Side-chain choices in a nanobody against a PadR-family regulator

The target is a PadR N-terminal domain-containing transcription regulator from Eubacteriales, and the sequence shown may be one domain of it.

Target sequence: MESRFAQQLKKGVLDMVVLRLICERDTYGYELLQELEKKGESFFRLKEGTLYPVLYRLEDNGLIRASWKTGEGRVSPKKYYQITEDGKRVLEEYQEIWERFSACVDRLCGEEGK

Starting nanobody (VHH): EVQLVESGGRLVRTGGSLRLSCAASGLASDNDSDSWFRQAPGKEREVVADIRIAGGPTWHADFVKGRFTISRDNAKNTVYLQMNSLKPEDTAVYYCARFRVFSNDGKSHWGQGTQVTVSS

The site has a helical side, including Y30, E48, Y52, L55, Y56, E59 and D60, and a strand-and-loop side, including W68, T70 and R74 through K79. Numbering is sequential along each chain and follows no antibody scheme. All structures and effects here come from computation, not from experiment. Each step makes one substitution in the current lead, the best binder so far.

1. N104D changes a CDR3 asparagine that hydrogen-bonds to target Y28 and rests on Y30. With it in the sequence, predicted affinity is about unchanged. Aspartate keeps both contacts and adds a salt bridge to target K78, perhaps offset by the cost of shedding water. N104 stays.

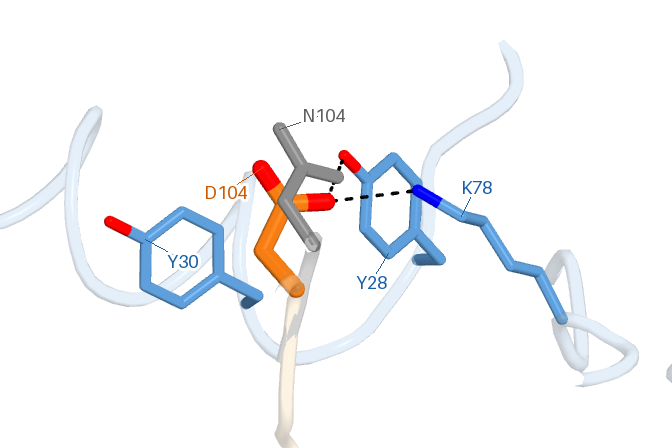
N104D, with the old side chain gray, the new one orange, and target Y28, Y30 and K78 blue. These views use one predicted model apiece and draw its polar contacts as dashes; only those that persist from model to model count as bonds in the text.

2. W59M replaces a CDR2 tryptophan that hydrogen-bonds to target E59 and lies against W68 and K79. In modelled binding, the variant is improved, and it becomes the current lead. Methionine touches only target W68, and the pose shifts: binder D30 and N31 reach target Y52, while binder R100 loses its salt bridge to target E48. The gain may come from this repositioning.

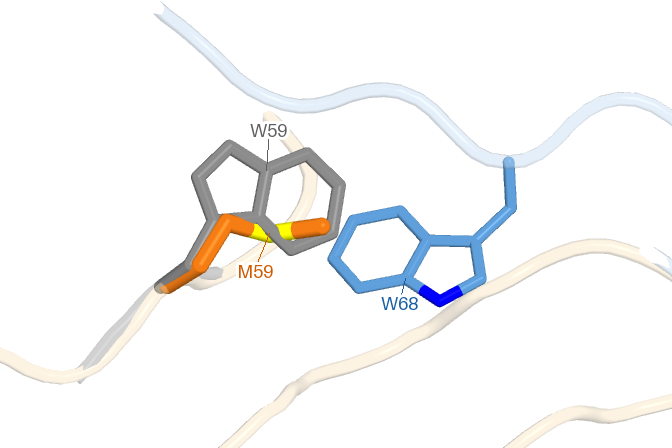
W59M beside target W68, with the old binder laid onto the new pose.

3. F99I exchanges a CDR3 ring that sits against target W68 and P77. Predicted binding improves over the current lead, and the substitution is carried forward. Isoleucine keeps both partners, while binder A97 gains contact with target P77 and binder P57 with target Y56. A smaller, branched side chain may let the surfaces settle together.

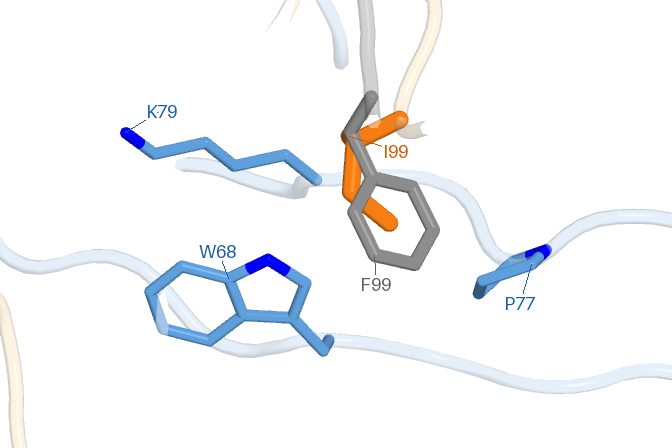
F99I with target W68, P77 and K79.

4. S108V alters a CDR3 serine that touches target R74 and hydrogen-bonds to its backbone. The prediction marks it as affinity-reducing, so S108 stays. Valine contacts target P77 instead. Having no hydroxyl, it cannot make the serine's bond, which probably helps hold this target loop.

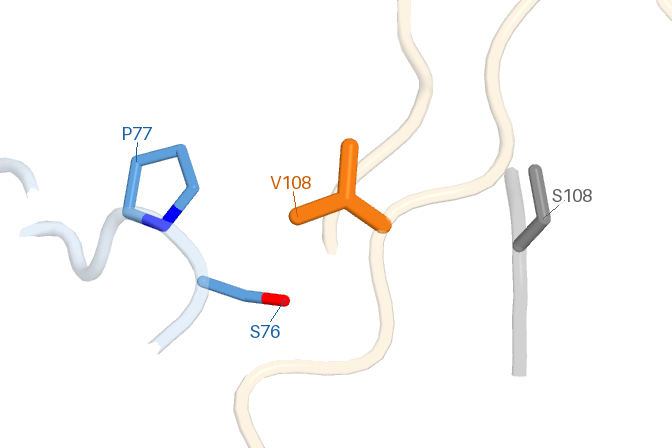
S108V near target S76 and P77, with the old binder laid onto the new pose.

5. I99L swaps the isoleucine on target W68 and P77 for its isomer. Once leucine is in place, affinity is expected to be lower, and I99 is retained. Leucine meets the same partners, but binder F37 loses target W68 and binder N31 loses its bond to target E48. The position of the branch seems to affect the wider fit.

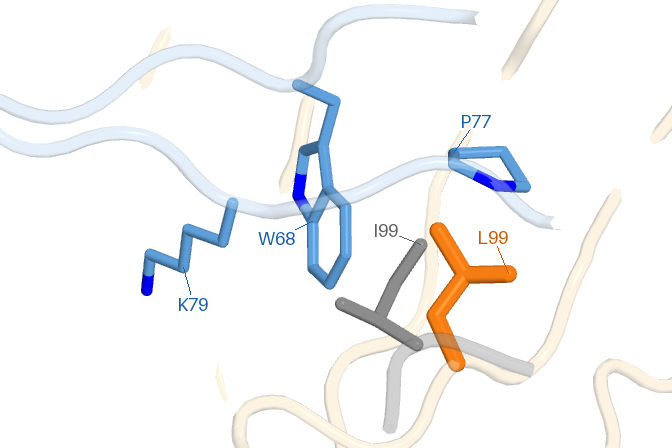
I99L with target W68, P77 and K79.

6. F102W enlarges a CDR3 ring nestled among target G29, L33, E48, L51, Y52 and L55. In computed binding, the variant is severely impaired, so F102 stays. Tryptophan keeps these neighbours except L33, and several packing contacts elsewhere disappear. The pocket probably cannot seat the larger ring as well.

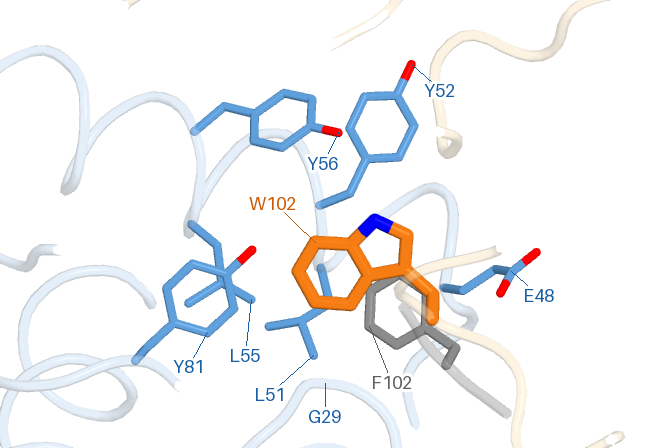
F102W among target G29, E48, L51, Y52 and L55.

7. R52L removes a CDR2 arginine that leans on target Y56 and forms a salt bridge with E59, close to the like charge of K79. Predicted binding deteriorates against the current lead, which is kept. Leucine contacts target Y52 and Y56. Losing the salt bridge apparently costs more than the new packing and the relief of repulsion return.

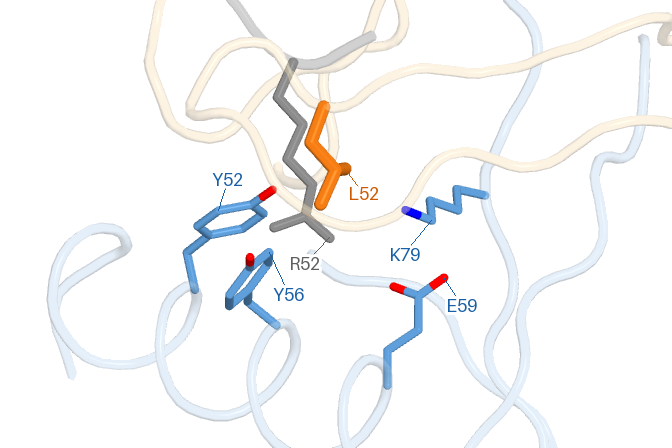
R52L with target Y52, Y56, E59 and K79.

8. R52Y replaces the same arginine, paired with target E59, with a polar ring. It is computed to be strongly affinity-reducing, and R52 stays. The new tyrosine touches target Y52, Y56, E59 and K79 and hydrogen-bonds to E59, K79 and Y81. However, the salt bridge is gone, and binder V101 loses its backbone bonds to target G29 and Y30. Those losses likely outweigh the added contacts.

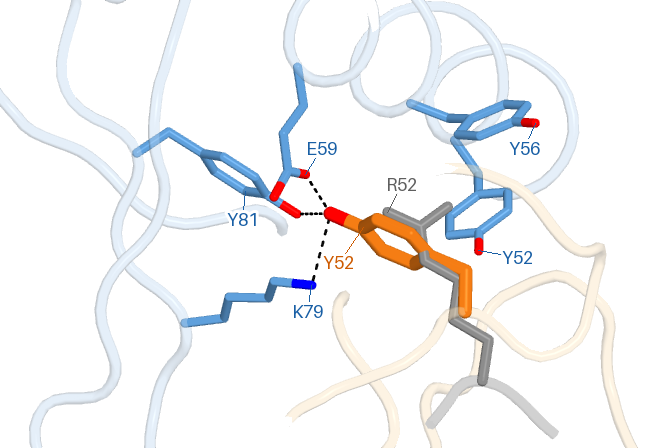
R52Y with target Y52, Y56, E59, K79 and Y81.

9. K107S shortens a CDR3 residue whose backbone hydrogen-bonds to target S76. With serine in the sequence, predicted affinity is essentially unchanged, and K107 remains. Backbone bonding to S76 persists, suggesting that the side chain matters little here.

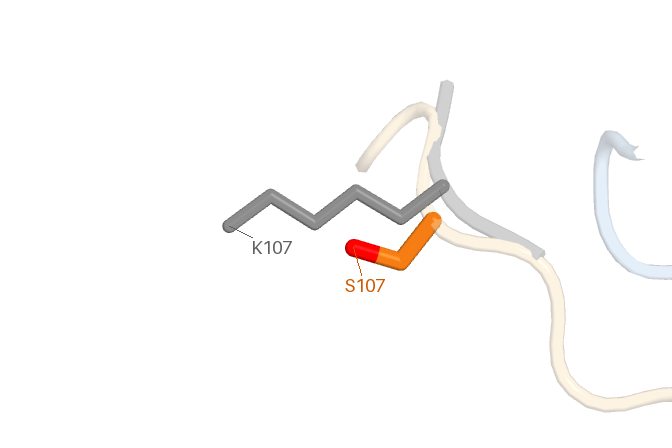
K107S, with no target residue close enough to be drawn.

10. V101M lengthens a CDR3 residue that bonds backbone to backbone with target G29 and Y30. In modelled binding, the variant is greatly improved and becomes the current lead. Methionine keeps the Y30 bond and reaches target Y52, L55 and Y56. Its long, flexible side chain probably covers a hydrophobic patch beyond valine's reach.

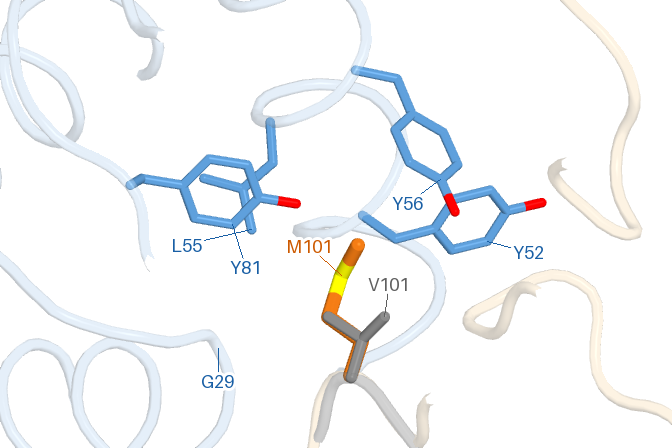
V101M with target G29, Y52, L55, Y56 and Y81.

11. R52F replaces the arginine, which now pairs with both target E59 and D60 while touching Y56. Predicted binding deteriorates sharply against the current lead, so R52 is kept. Phenylalanine contacts only target Y52. As with leucine and tyrosine, the missing positive charge is a likely cause.

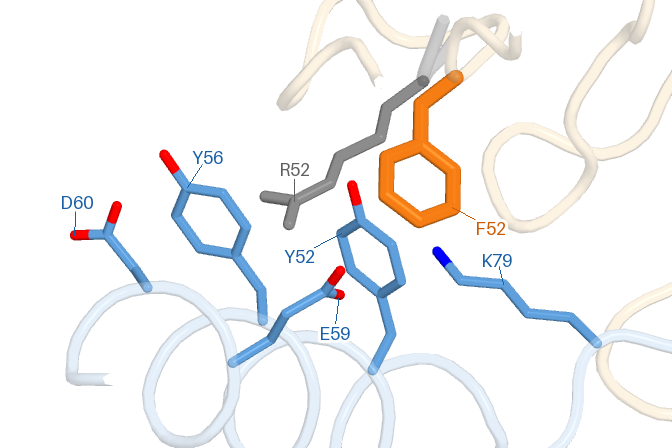
R52F with target Y52, Y56, E59, D60 and K79.

12. I99G removes the side chain lying against target W68 and P77. The prediction classes it as strongly affinity-reducing, and I99 stays. The variant cannot be placed reliably on the target, so its contacts are unknown. Lost hydrophobic packing and a more flexible CDR3 are plausible causes.

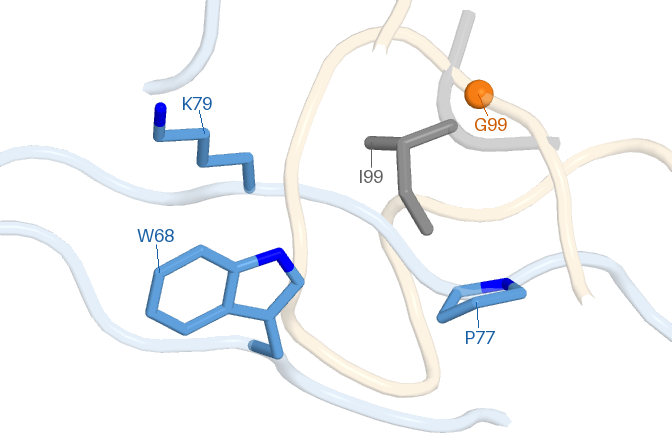
I99G laid onto the earlier design's pose, with target W68, P77 and K79.

13. N31I changes a CDR1 asparagine that hydrogen-bonds to target E48 and, through its backbone, to Y56. Once isoleucine is present, affinity is expected to be much lower, so N31 remains. Isoleucine finds no lasting contact, and binder D30 leaves target Y52. New links from binder D32 to target Y56 and K79 apparently cannot replace the polar anchor.

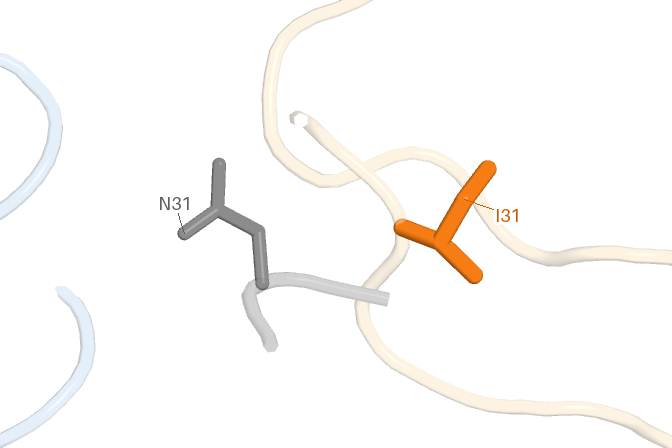
N31I, with the old binder laid onto the new pose and no target residue near enough to be drawn.

14. M59W restores tryptophan where methionine touches target W68. In predicted binding, the variant is about unchanged, and M59 stays. Tryptophan also rests on W68, without its original bond to target E59. Methionine's advantage in step 2 therefore seems to depend on the surrounding sequence and pose.

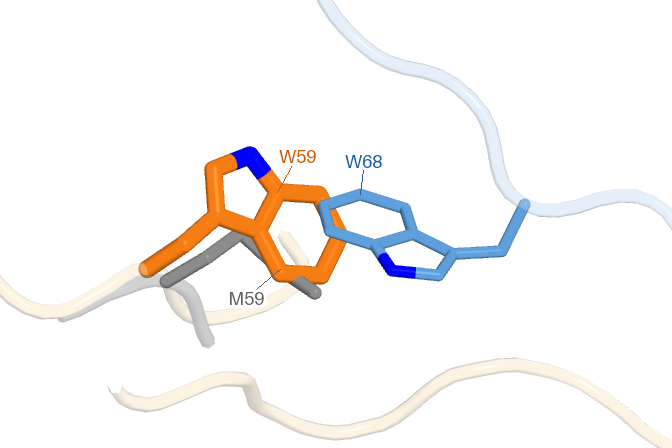
M59W beside target W68.

15. G106M adds a side chain to a CDR3 glycine that only grazes target V75. Modelled binding holds steady against the current lead, which keeps G106. Methionine packs against V75, but binder K107 and W110 each lose a bond to the backbone of that target loop. Gain and loss may cancel.

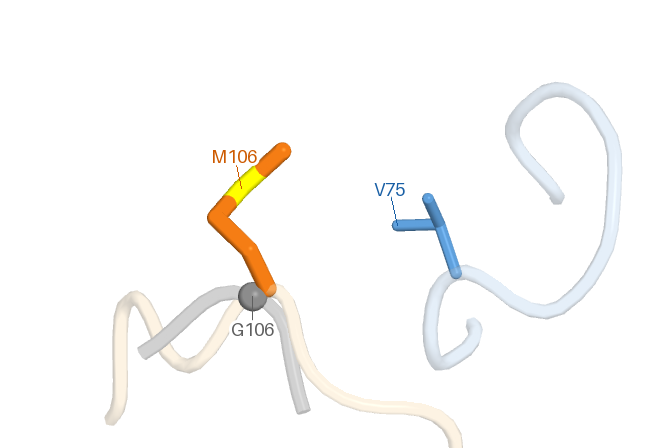
G106M beside target V75.

16. S103R puts a long, charged side chain on a CDR3 position in faint contact with target Y28 and Y30. It is computed to be affinity-reducing, so S103 stays. Arginine merely brushes Y30, so its own contacts explain little. The cost may be indirect, since binder M101 loses target L55 and binder W110 loses its bond to target R74.

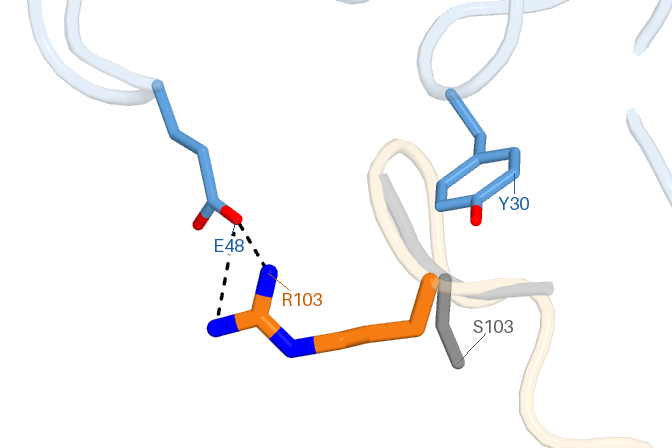
S103R near target Y30 and E48.

17. S108W places a bulky ring where serine bonds to the backbone of target R74. With it in the sequence, predicted affinity is much lower, and S108 is retained. Tryptophan instead touches target W68 and bonds to the backbone of P77, while binder F37 loses target T70. As with valine, losing the R74 bond probably hurts, and bulk may add to the cost.

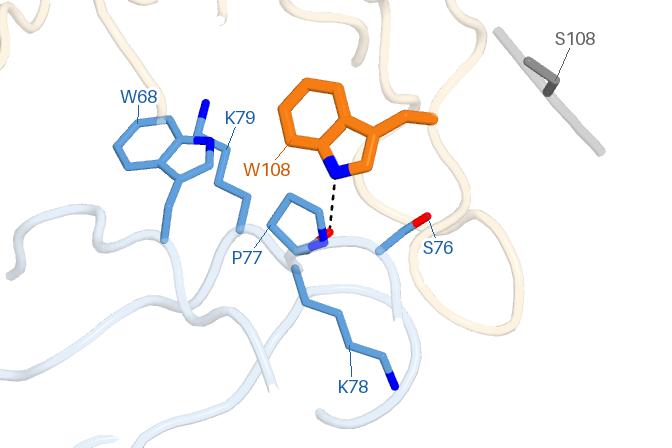
S108W with target W68, S76, P77, K78 and K79, the old binder laid onto the new pose.

The best design overall is the lead from step 10. It carries W59M, F99I and V101M, has a confidently modelled interface, and is predicted to bind far better than the start.

Final sequence: EVQLVESGGRLVRTGGSLRLSCAASGLASDNDSDSWFRQAPGKEREVVADIRIAGGPTMHADFVKGRFTISRDNAKNTVYLQMNSLKPEDTAVYYCARIRMFSNDGKSHWGQGTQVTVSS

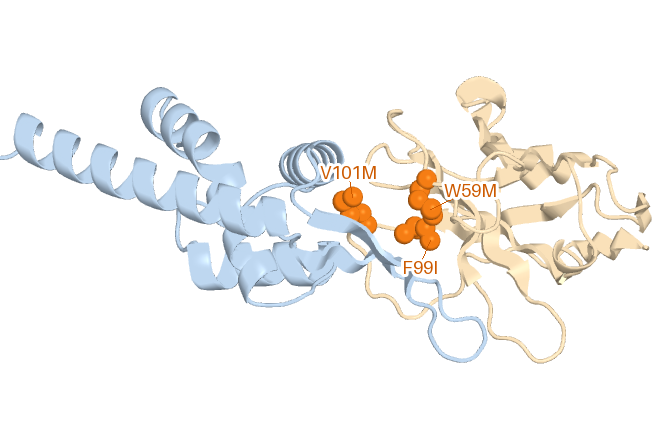
The final complex, with the target pale blue, the binder pale orange, and side chains that differ from the start as orange spheres.

Against this target, the predictions favor a closely fitted hydrophobic core in CDR3: isoleucine at 99 against target W68 and P77, methionine at 101 across target Y52, L55 and Y56, and phenylalanine at 102 in the helical pocket. Around that core they favor polar anchors: asparagine at 31 for target E48, arginine at 52 for target E59 and D60, and serine at 108 for the backbone of target R74.

Binder positions 104, 106 and 107 tolerate the substitutions tried, and 59 accepts methionine or tryptophan in the final background. The predictions disfavor leucine or glycine at 99, a larger ring at 102, arginine at 103, and hydrophobic or aromatic replacements for the polar anchors, even when these add contacts.